Client: The target is a PH (Pleckstrin Homology) domain-containing protein from Actinomycetes.

Target sequence: MPSIELDRERSVLRVTFSAFERLMMLRRRPLEVPFAAVTTVSAEPGWTSQVLGIRKGLVVSGYLKLATFRHPDGTRRLVTMRRGRPLLRIRLSQQTYDELLLSTPEAPALATALDRARGVSS

Starting nanobody, numbered sequentially along the chain: EVQLVESGGGLVQPGGSLTLSCAASGSDFSLYVLAWYRQAPGKKRELVAGINFLGRIDYMDSVKGRFTISRDNAKNSVYLQMNSLRAEDTAVYYCAAANVLDYTFSYWGQGTLVTVSS

The predicted pose of the binder on its target:
């Protein structure tokens, strides 16, 4: 699963991928987004059945998504989703991706912390 | 039970070449991500090269252009061709494997020592 950190000094969310994730996701550099770009954040108990569109990356049916998706409506998503893990959902404005779907055991705590951090900067 | 056995390590002069081999047993590794890691004394173990089951390859920057990873699924094996070796490449090299469902490298060999020295 990716490493997700709130860098409060720089006011950015940083997502760092493991070697396994980089090999499956076509070599991903760390993703940094400003707290100010976060429009909503929530935690969900797990896997979403949401239609995501055309994928670039790995999907193992019912178990794992390590891919970017482009929905026909133009929405672009970066997805690192694993069955049985809480899901962090982050909507963004004016970024490369419109939404991040990130499985992490820390999803509830990160959702609370990021929601507070973005509220301070607005 | 999954086992990984490395071979091909040894002493080599700077600028020389060496081929590491890793044979896997106990499972069909055609759907595994395979990798070579190395650990020099006093340093953290680091990814050298990896290859997934679709043939996607990743190299650490310092070995790119000098090392080549390959896999042979029929032989359940992964290889590391090391060319233009430098003293900095001296390390114990580990073969590693990850089942996609585990999301991490869970299987490791015992390691093979590569020494690059005059």
């Amino acid at each position: 699963m990716p490493s997700i950190e709130l860098d409060r000094e720089r006011s950015v969310l940083r997502v760092t991928f493991s070697a396994f994730e980089r090999l499956m996701m076509l070599r991903r550099r760390p993703l940094e987004v400003p707290f100010a770009a976060v429009t909503t954040v929530s935690a969900e108990p797990g896997w979403t059945s949401q239609v995501l569109g055309i994928r670039k990356g790995l999907v193992v049916s019912g178990y794992l998504k390590l891919a970017t998706f482009r929905h026909p409506d133009g929405t672009r998503r970066l997805v690192t989703m694993r069955r049985g893990r809480p899901l962090l959902r982050i909507r963004l404005s004016q970024q490369t991706y419109d939404e991040l779907l990130l499985s992490t055991p820390e999803a509830p705590a990160l959702a609370t912390a990021l929601d507070r951090a973005r509220g301070v900067s607005s | 039970e999954v086992q990984l056995v490395e071979s091909g390590g040894g002493l080599v002069q700077p600028g020389g070449s060496l081929t590491l081999s890793c044979a896997a047993s106990g499972s069909d590794f055609s759907l595994y991500v395979l990798a070579w890691y190395r650990q020099a004394p006093g340093k953290k173990r680091e990814l050298v090269a990896g290859i997934n089951f679709l043939g996607r390859i990743d190299y650490m920057d310092s070995v790119k252009g000098r090392f080549t990873i390959s896999r042979d699924n029929a032989k359940n094996s992964v290889y590391l061709q090391m060319n233009s070796l430098r003293a900095e490449d001296t390390a114990v090299y580990y073969c590693a494997a990850a089942n996609v469902l585990d999301y991490t490298f869970s299987y490791w060999g015992q390691g093979t020592l590569v020494t690059v020295s005059s």

Consultant: Every structure and binding effect here comes from computed models of the complex, not from measurement.

Client: Does F105V make the nanobody a better binder?

Consultant: No, it is predicted to make it worse. Phe105 in CDR3 rests against target Phe20, and with valine the complex has no reliable pose. The smaller side chain probably cannot replace that aromatic contact. The start remains the working design.

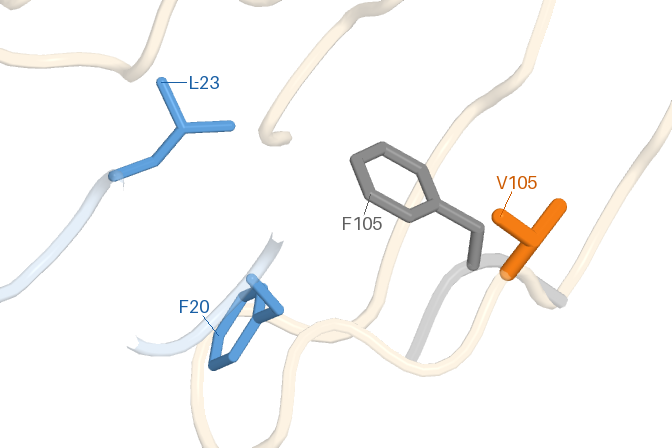
F105V overlaid on the earlier pose near target Phe20 and Leu23, with the old side chain gray, the new one orange and target residues blue. In every panel, a dashed line is a polar contact in that particular model; the text counts only contacts that most of the models share.

Client: If the working design acquires G50V, R56Y, Y59D and V100H, which way does binding move?

Consultant: Downward, the prediction says, so they are dropped. In CDR2, Arg56 hydrogen-bonds to the backbone of target Leu23 and lies against Leu26 and Arg27. Binder Gly50 and Val100 only graze the target, and Tyr59 makes no steady contact. The variant cannot be placed confidently, and no single change can be blamed.

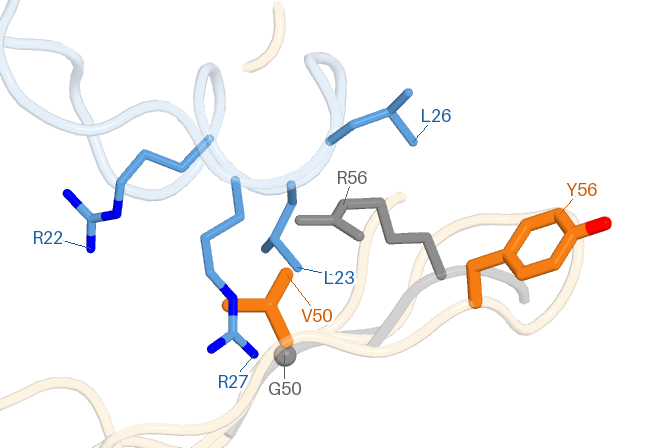
R56Y and G50V overlaid on the earlier pose, with target Arg22, Leu23, Leu26 and Arg27.

Client: I'm curious whether N52S, F53V and V100Y leave the target more firmly bound.

Consultant: No, less firmly in the model, and they are not kept. Binder Asn52 and Phe53 both touch Met24 in a target helix, and Asn52 hydrogen-bonds to the neighboring Leu23 backbone. Shrinking both might loosen that patch, or tyrosine might crowd CDR3, but the variant's pose is too uncertain to tell.

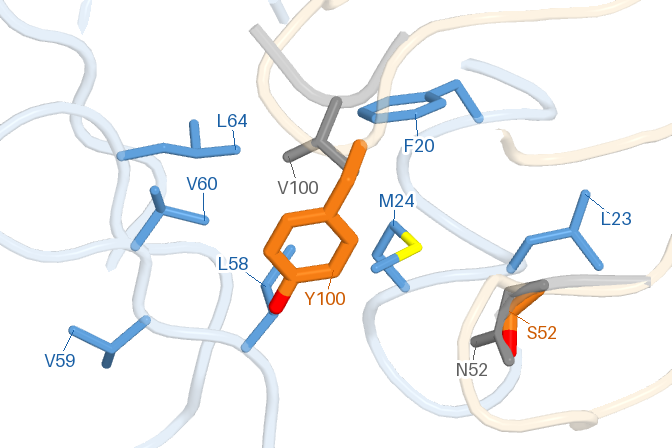
V100Y and N52S overlaid on the earlier pose, with target Phe20, Leu23, Met24, Leu58 and Val60.

Client: Your verdict on I51L, F53Y and Y103W?

Consultant: Neutral, as predicted binding goes, so the working design stands. Binder position 51 still skims target Leu23, and 53 still meets Met24. Trp103 keeps the tyrosine's contacts with target Phe20, Leu64 and Arg82 and adds others, including a hydrogen bond to Glu21. The contacts do not explain why this broader footprint brings no gain.

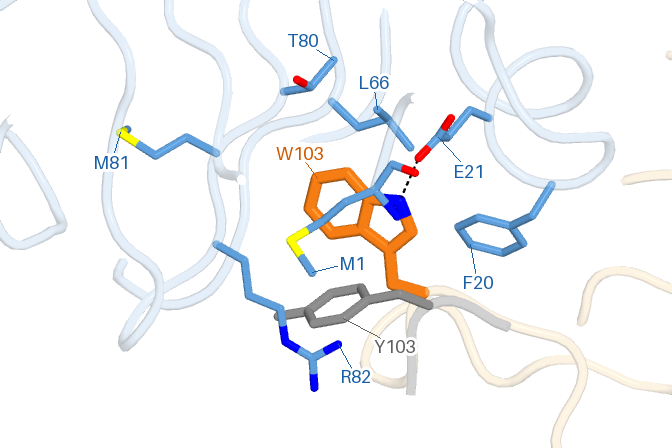
Y103W with target residues including Phe20, Glu21, Leu66 and Arg82.

Client: Following Y103D, how does the binder compare with the working design?

Consultant: It is expected to bind worse, and is set aside. The ring that lay against target Phe20, Leu64 and Arg82 is gone, and no dependable pose emerges. A charge beside those hydrophobic residues may be costly, even with an arginine nearby.

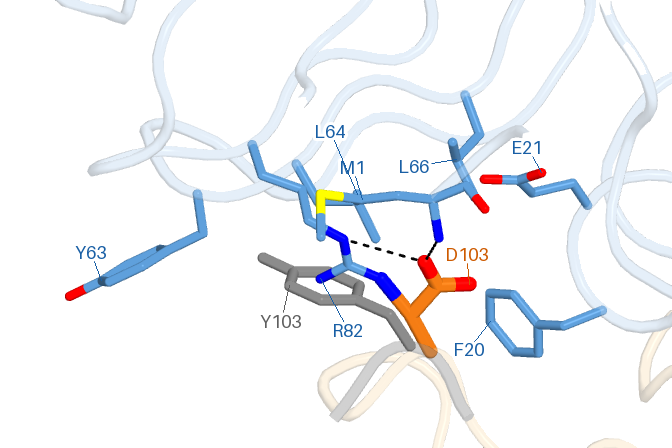
Y103D with target Phe20, Glu21, Leu64 and Arg82.

Client: Could G50M boost affinity?

Consultant: No, it reduces predicted binding, so glycine stays. Binder Gly50 sits just within reach of target Leu23, and the methionine variant finds no convincing placement. Possibly the helix approaches too closely to leave room for a side chain.

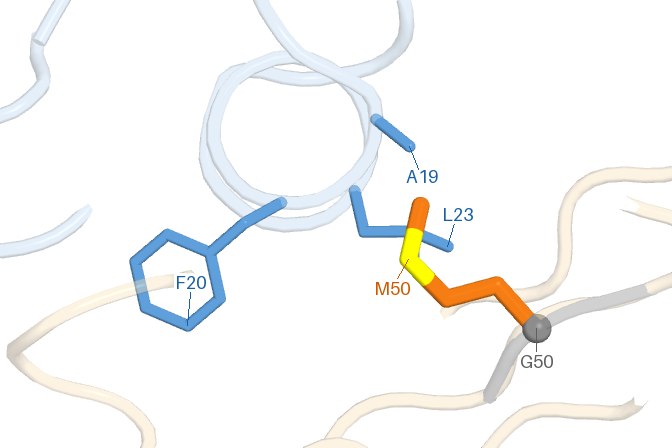
G50M overlaid on the earlier pose, with target Ala19, Phe20 and Leu23.

Client: Do R56I, D58Q and Y59N make a better binder?

Consultant: No, a worse one by prediction, and they are discarded. Binder Asp58 forms salt bridges with target Arg22 and Arg27, which neutral glutamine cannot make, and isoleucine lacks the hydrogen-bonding side chain of Arg56. Either loss could matter, but the new pose is unresolved.

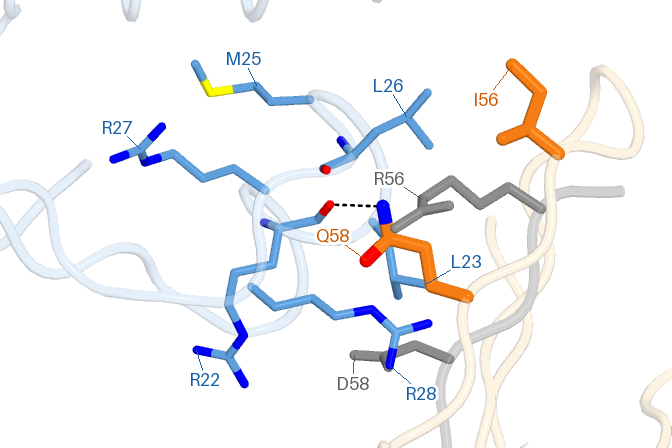
D58Q and R56I with target Arg22, Leu23, Leu26 and Arg27.

Client: Suppose the working design takes F53M. Where does binding go?

Consultant: Probably nowhere; the prediction is flat, and Phe53 stays. Methionine lies against target Met24 as the ring does, suggesting that another sizeable hydrophobic side chain can serve. Binder Arg56 loses its hydrogen bond to target Leu23 without evident net cost.

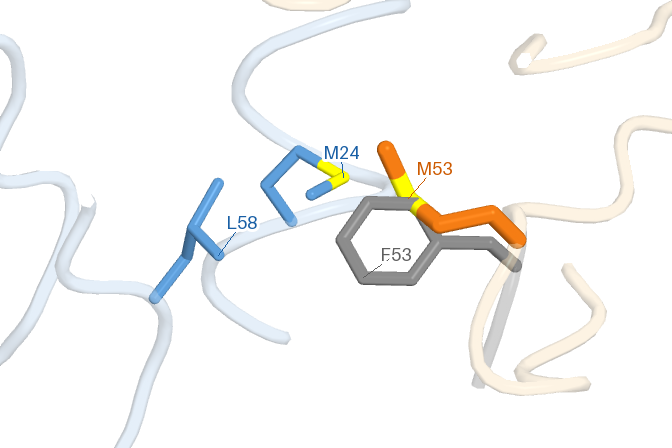
F53M with target Met24 and Leu58.

Client: I wonder whether Y103G holds the target more firmly.

Consultant: Yes, more firmly in the model, and it enters the working design. Glycine gives up the tyrosine's packing and only brushes target Phe20 and Arg82, so contacts do not explain the gain. Since aspartate hurts here, simply removing the ring seems insufficient; glycine's flexible backbone may let CDR3 settle better.

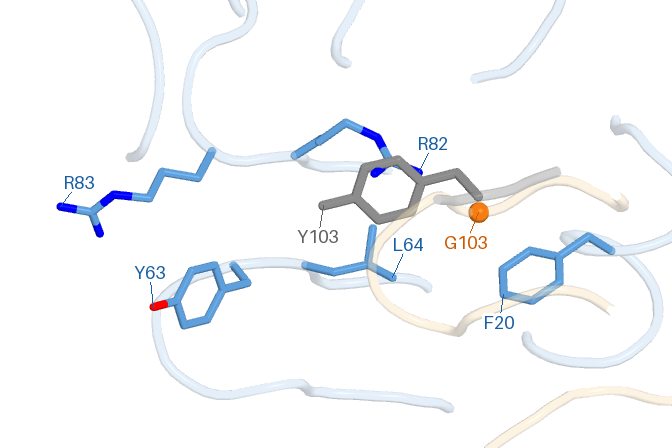
Y103G with target Phe20, Tyr63, Leu64 and Arg82.

Client: What is the verdict on N52P, F53I, R56T and N99I?

Consultant: Strongly detrimental to predicted binding, so none is kept. Binder Asn52 and Arg56 both hydrogen-bond to the target's Leu23 backbone, while Phe53 meets Met24. This trial replaces all three, plus the lightly engaged Asn99, and yields no trustworthy pose. Proline might also distort CDR2, though its effect is not isolated.

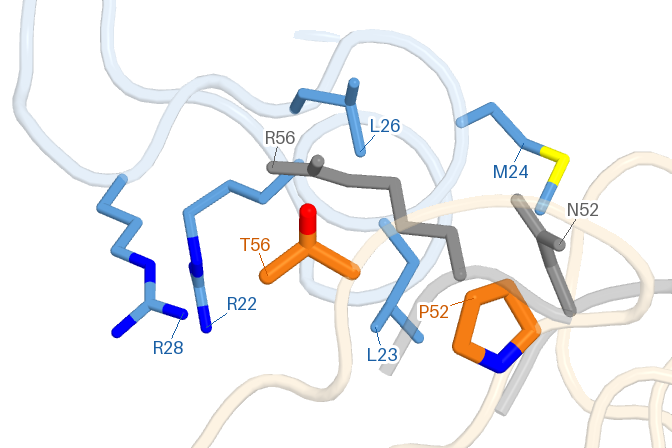
R56T and N52P with target Leu23, Met24 and Leu26.

Client: After R56M, D58L, L101Y and D102P, how does the binder compare?

Consultant: It is predicted to bind better, and all four carry forward. Met56 keeps contact with target Leu26 but loses the hydrogen bond. Binder Asp58, by now paired with target Arg28, trades that salt bridge for leucine packing against Arg22, Leu23 and Arg28. Arginine's long hydrocarbon stem can suit such a nonpolar partner.

In CDR3, Tyr101 meets target Tyr63, Pro102 preserves a backbone hydrogen bond to target Arg82, and Gly103 gains one. The credit belongs to the set.

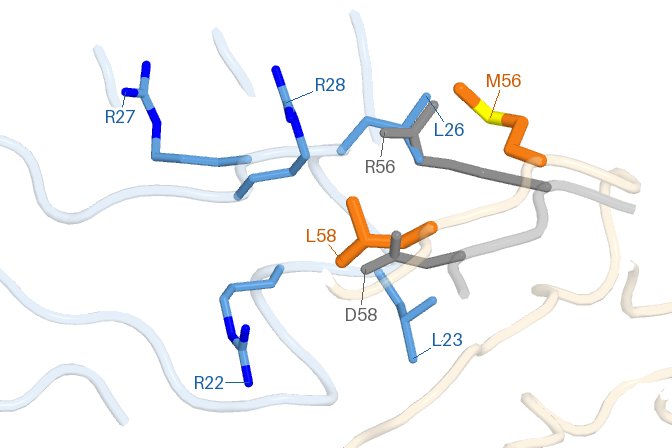
D58L and R56M with target Arg22, Leu23, Leu26 and Arg28.

Client: Could V33A strengthen binding?

Consultant: Yes, it is expected to, and it joins the working design. Val33 in CDR1 presses on target Phe20 and Leu23, whereas alanine only skims them. Binder Asn52 exchanges its hydrogen bond to Leu23 for packing, binder Leu58 reaches target Arg27, and Val100 reaches the target's own Leu58. Less bulk may let the surrounding surfaces fit together better.

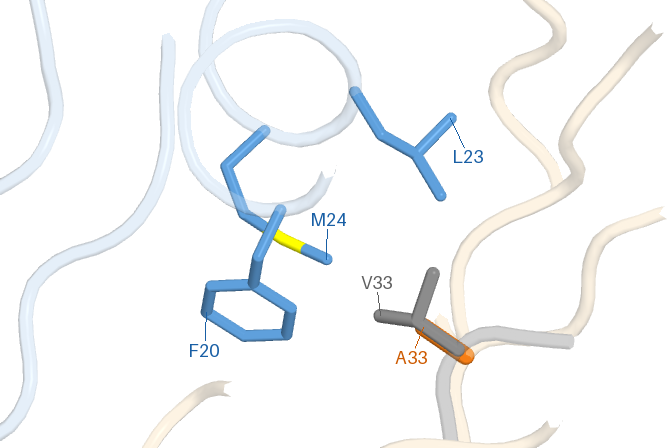
V33A with target Phe20, Leu23 and Met24.

Client: Do I57V, L58Q, G103L and F105L improve the binder?

Consultant: No, it is predicted to be far worse, and they are dropped. Binder Leu58 nestles among target Arg22, Leu23 and loop residues 26 to 28, and Phe105 covers target Ala19 and Phe20. Ile57 and Gly103 make only light contact. Disturbed packing or lost glycine flexibility could each contribute, but there is no reliable pose to consult.

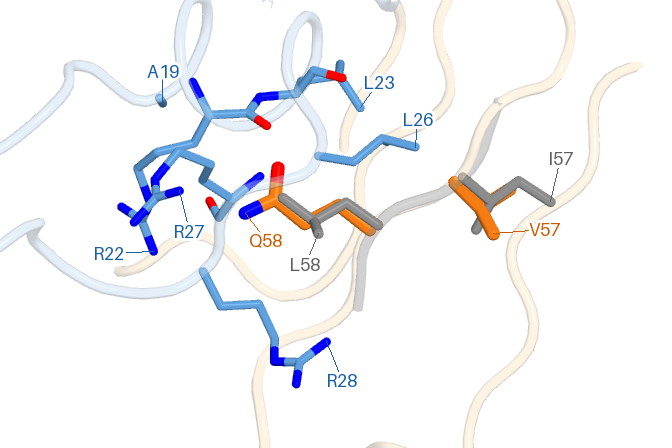
L58Q and I57V overlaid on the earlier pose, with target Arg22, Leu23, Leu26, Arg27 and Arg28.

Client: If A98G, V100L, Y101E and T104E come in, which way does binding move?

Consultant: Downward in the prediction, so the working design holds. Gly98 largely loses alanine's contact with target Phe20, which position 104 grazes either way. Leu100 keeps target Val60 and gains a backbone hydrogen bond to Arg82, but loses target Leu58. Glu101 replaces aromatic packing with a hydrogen bond to target Tyr63 and a salt bridge to Arg82. The new polar bonds may not repay the lost hydrophobic contact.

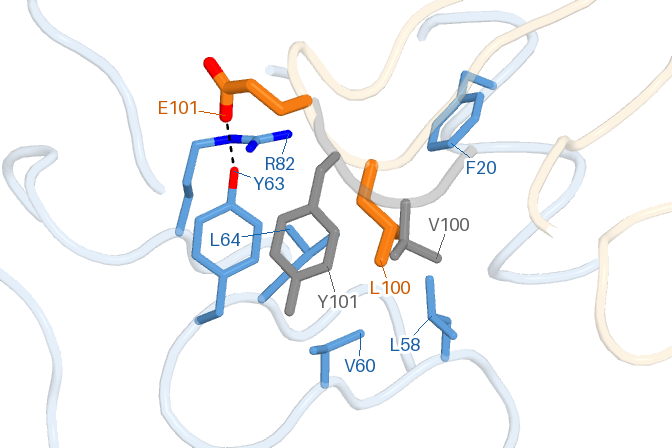
V100L and Y101E with target Leu58, Val60, Tyr63 and Arg82.

Client: I'd like to know whether G50D, Y101F and P102D give a firmer hold.

Consultant: No, the modelled hold is much weaker, with no settled pose, and they are rejected. Binder Tyr101 lies against target Val60 and Tyr63, and Pro102 bonds to Arg82 through its backbone. Phenylalanine retains a ring, but the aspartates remove proline's rigidity and put charge near target Leu23. Trouble at binder position 50 would fit G50M, although this trial cannot single it out.

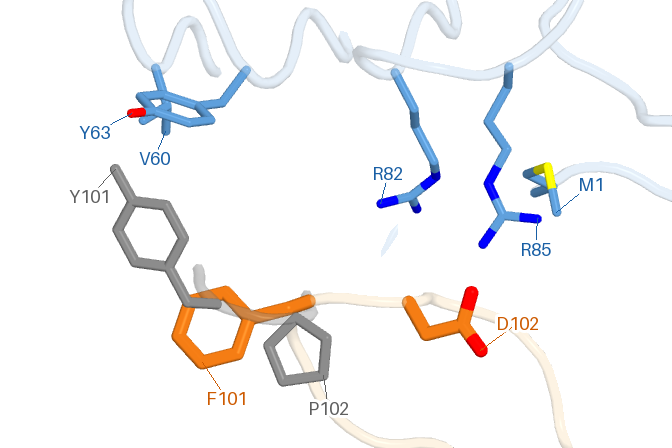
Y101F and P102D with target Val60, Tyr63 and Arg82.

Client: Verdict on L34I, L54Y and I57T?

Consultant: Beneficial, by prediction, and all three are adopted. Binder Leu54 has no consistent target contact, while tyrosine just reaches target strand residues Arg55, Gly57 and Leu58. Binder positions 34 and 57 still only brush target Leu23 and Leu26, respectively. Such faint contacts leave the gain largely unexplained.

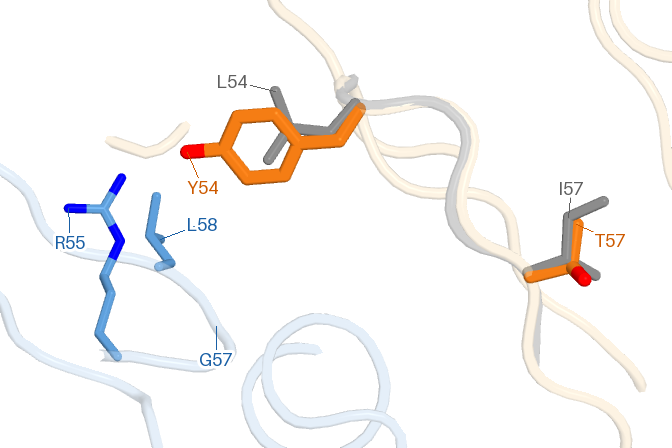
L54Y and I57T with target Arg55, Gly57 and Leu58.

Client: With N52Y, N99V, Y101D and G103L, how does it compare with the working design?

Consultant: It is computed to bind far worse, so none stays. Binder Asn52 fits against target Leu23 and Met24, Tyr101 covers Val60 and Tyr63, Gly103 bonds to Arg82, and Asn99 grazes Phe20. The variant has no clear placement. Added bulk at 52 or 103, or charge at 101, could each be responsible.

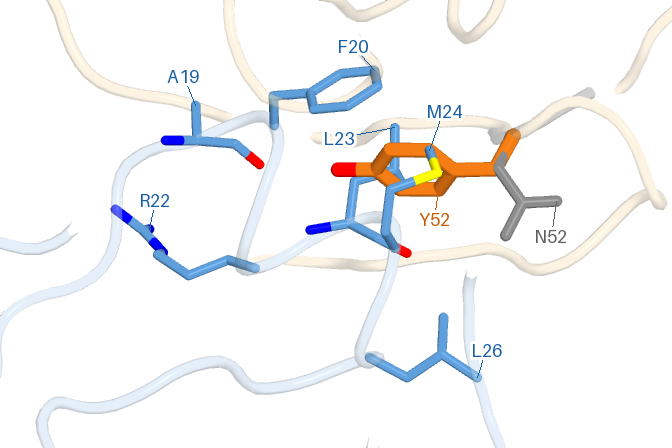
N52Y overlaid on the earlier pose, with target Phe20, Leu23 and Met24.

Client: Could M56G raise affinity?

Consultant: No, predicted binding stays level, and Met56 is retained. Methionine leans on target Leu26, while glycine scarcely reaches Leu23 and Leu26. That side-chain contact appears dispensable in this design.

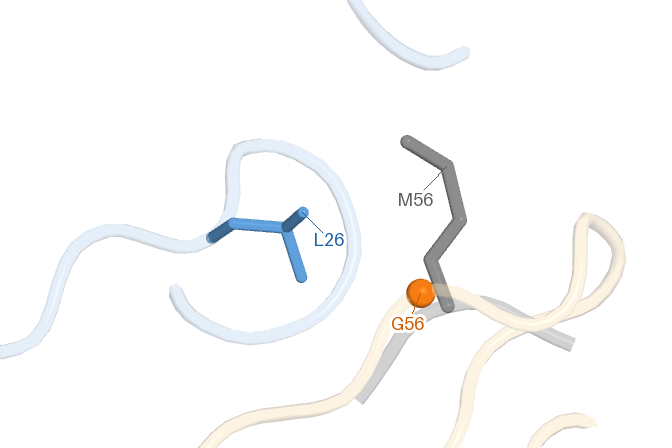
M56G with target Leu26.

Client: Does N99S make it a better binder?

Consultant: No, the prediction is about the same, so Asn99 stays. Both small polar residues only skim target Phe20, suggesting that this CDR3 side chain contributes little directly.

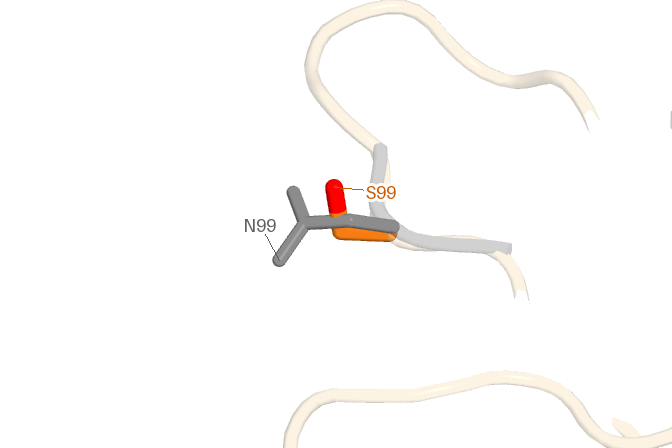
N99S, with no target residue close enough to be drawn.

Client: Which design is best overall?

Consultant: The one carrying V33A, L34I, L54Y, R56M, I57T, D58L, L101Y, D102P and Y103G. It is predicted to bind far better than the start, with moderate confidence in its interface.

Its sequence: EVQLVESGGGLVQPGGSLTLSCAASGSDFSLYAIAWYRQAPGKKRELVAGINFYGMTLYMDSVKGRFTISRDNAKNSVYLQMNSLRAEDTAVYYCAAANVYPGTFSYWGQGTLVTVSS

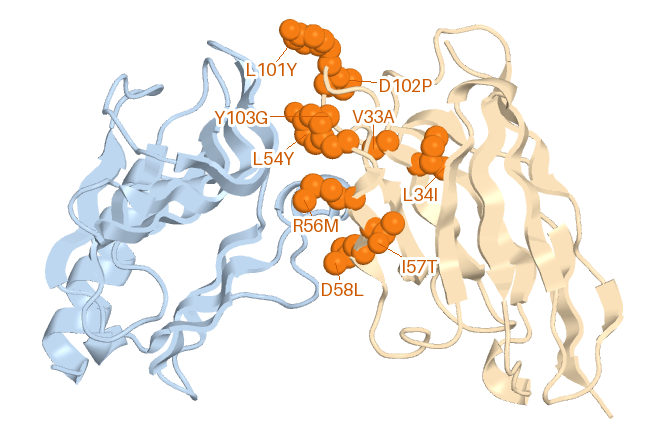
The whole final complex, with the target pale blue, the binder pale orange and side chains that differ from the start as orange spheres.

Client: What does this target want from a binder?

Consultant: The predictions favor mostly nonpolar cover over the target helix bearing Phe20, Leu23 and Met24. The binder supplies it through Ala98, aromatic Phe105, compact Asn52 and a sizeable hydrophobic residue at 53, where methionine also serves. Binder Leu58 packs between that helix and the adjoining arginine-rich loop, aided by framework Met60, while framework Asp61 forms salt bridges with target Arg28 and Arg29.

On the target's strands, the favored design sets hydrophobic Val100 and aromatic Tyr101 against target Leu58, Val60 and Tyr63, with the backbones of Pro102 and Gly103 bonding to Arg82. The choices at binder positions 58, 101 and 102 are supported only as part of a group.

Single changes favor small residues in three places, Ala33, Gly50 and Gly103, and show some latitude at 56 and 99. They argue against bulk at 50, aspartate at 103 and shrinking Phe105 to valine. Less certainly, since these appear only in combinations, the predictions disfavor replacing Asn52, glutamine at 58, an acidic residue at 101 and leucine at 103.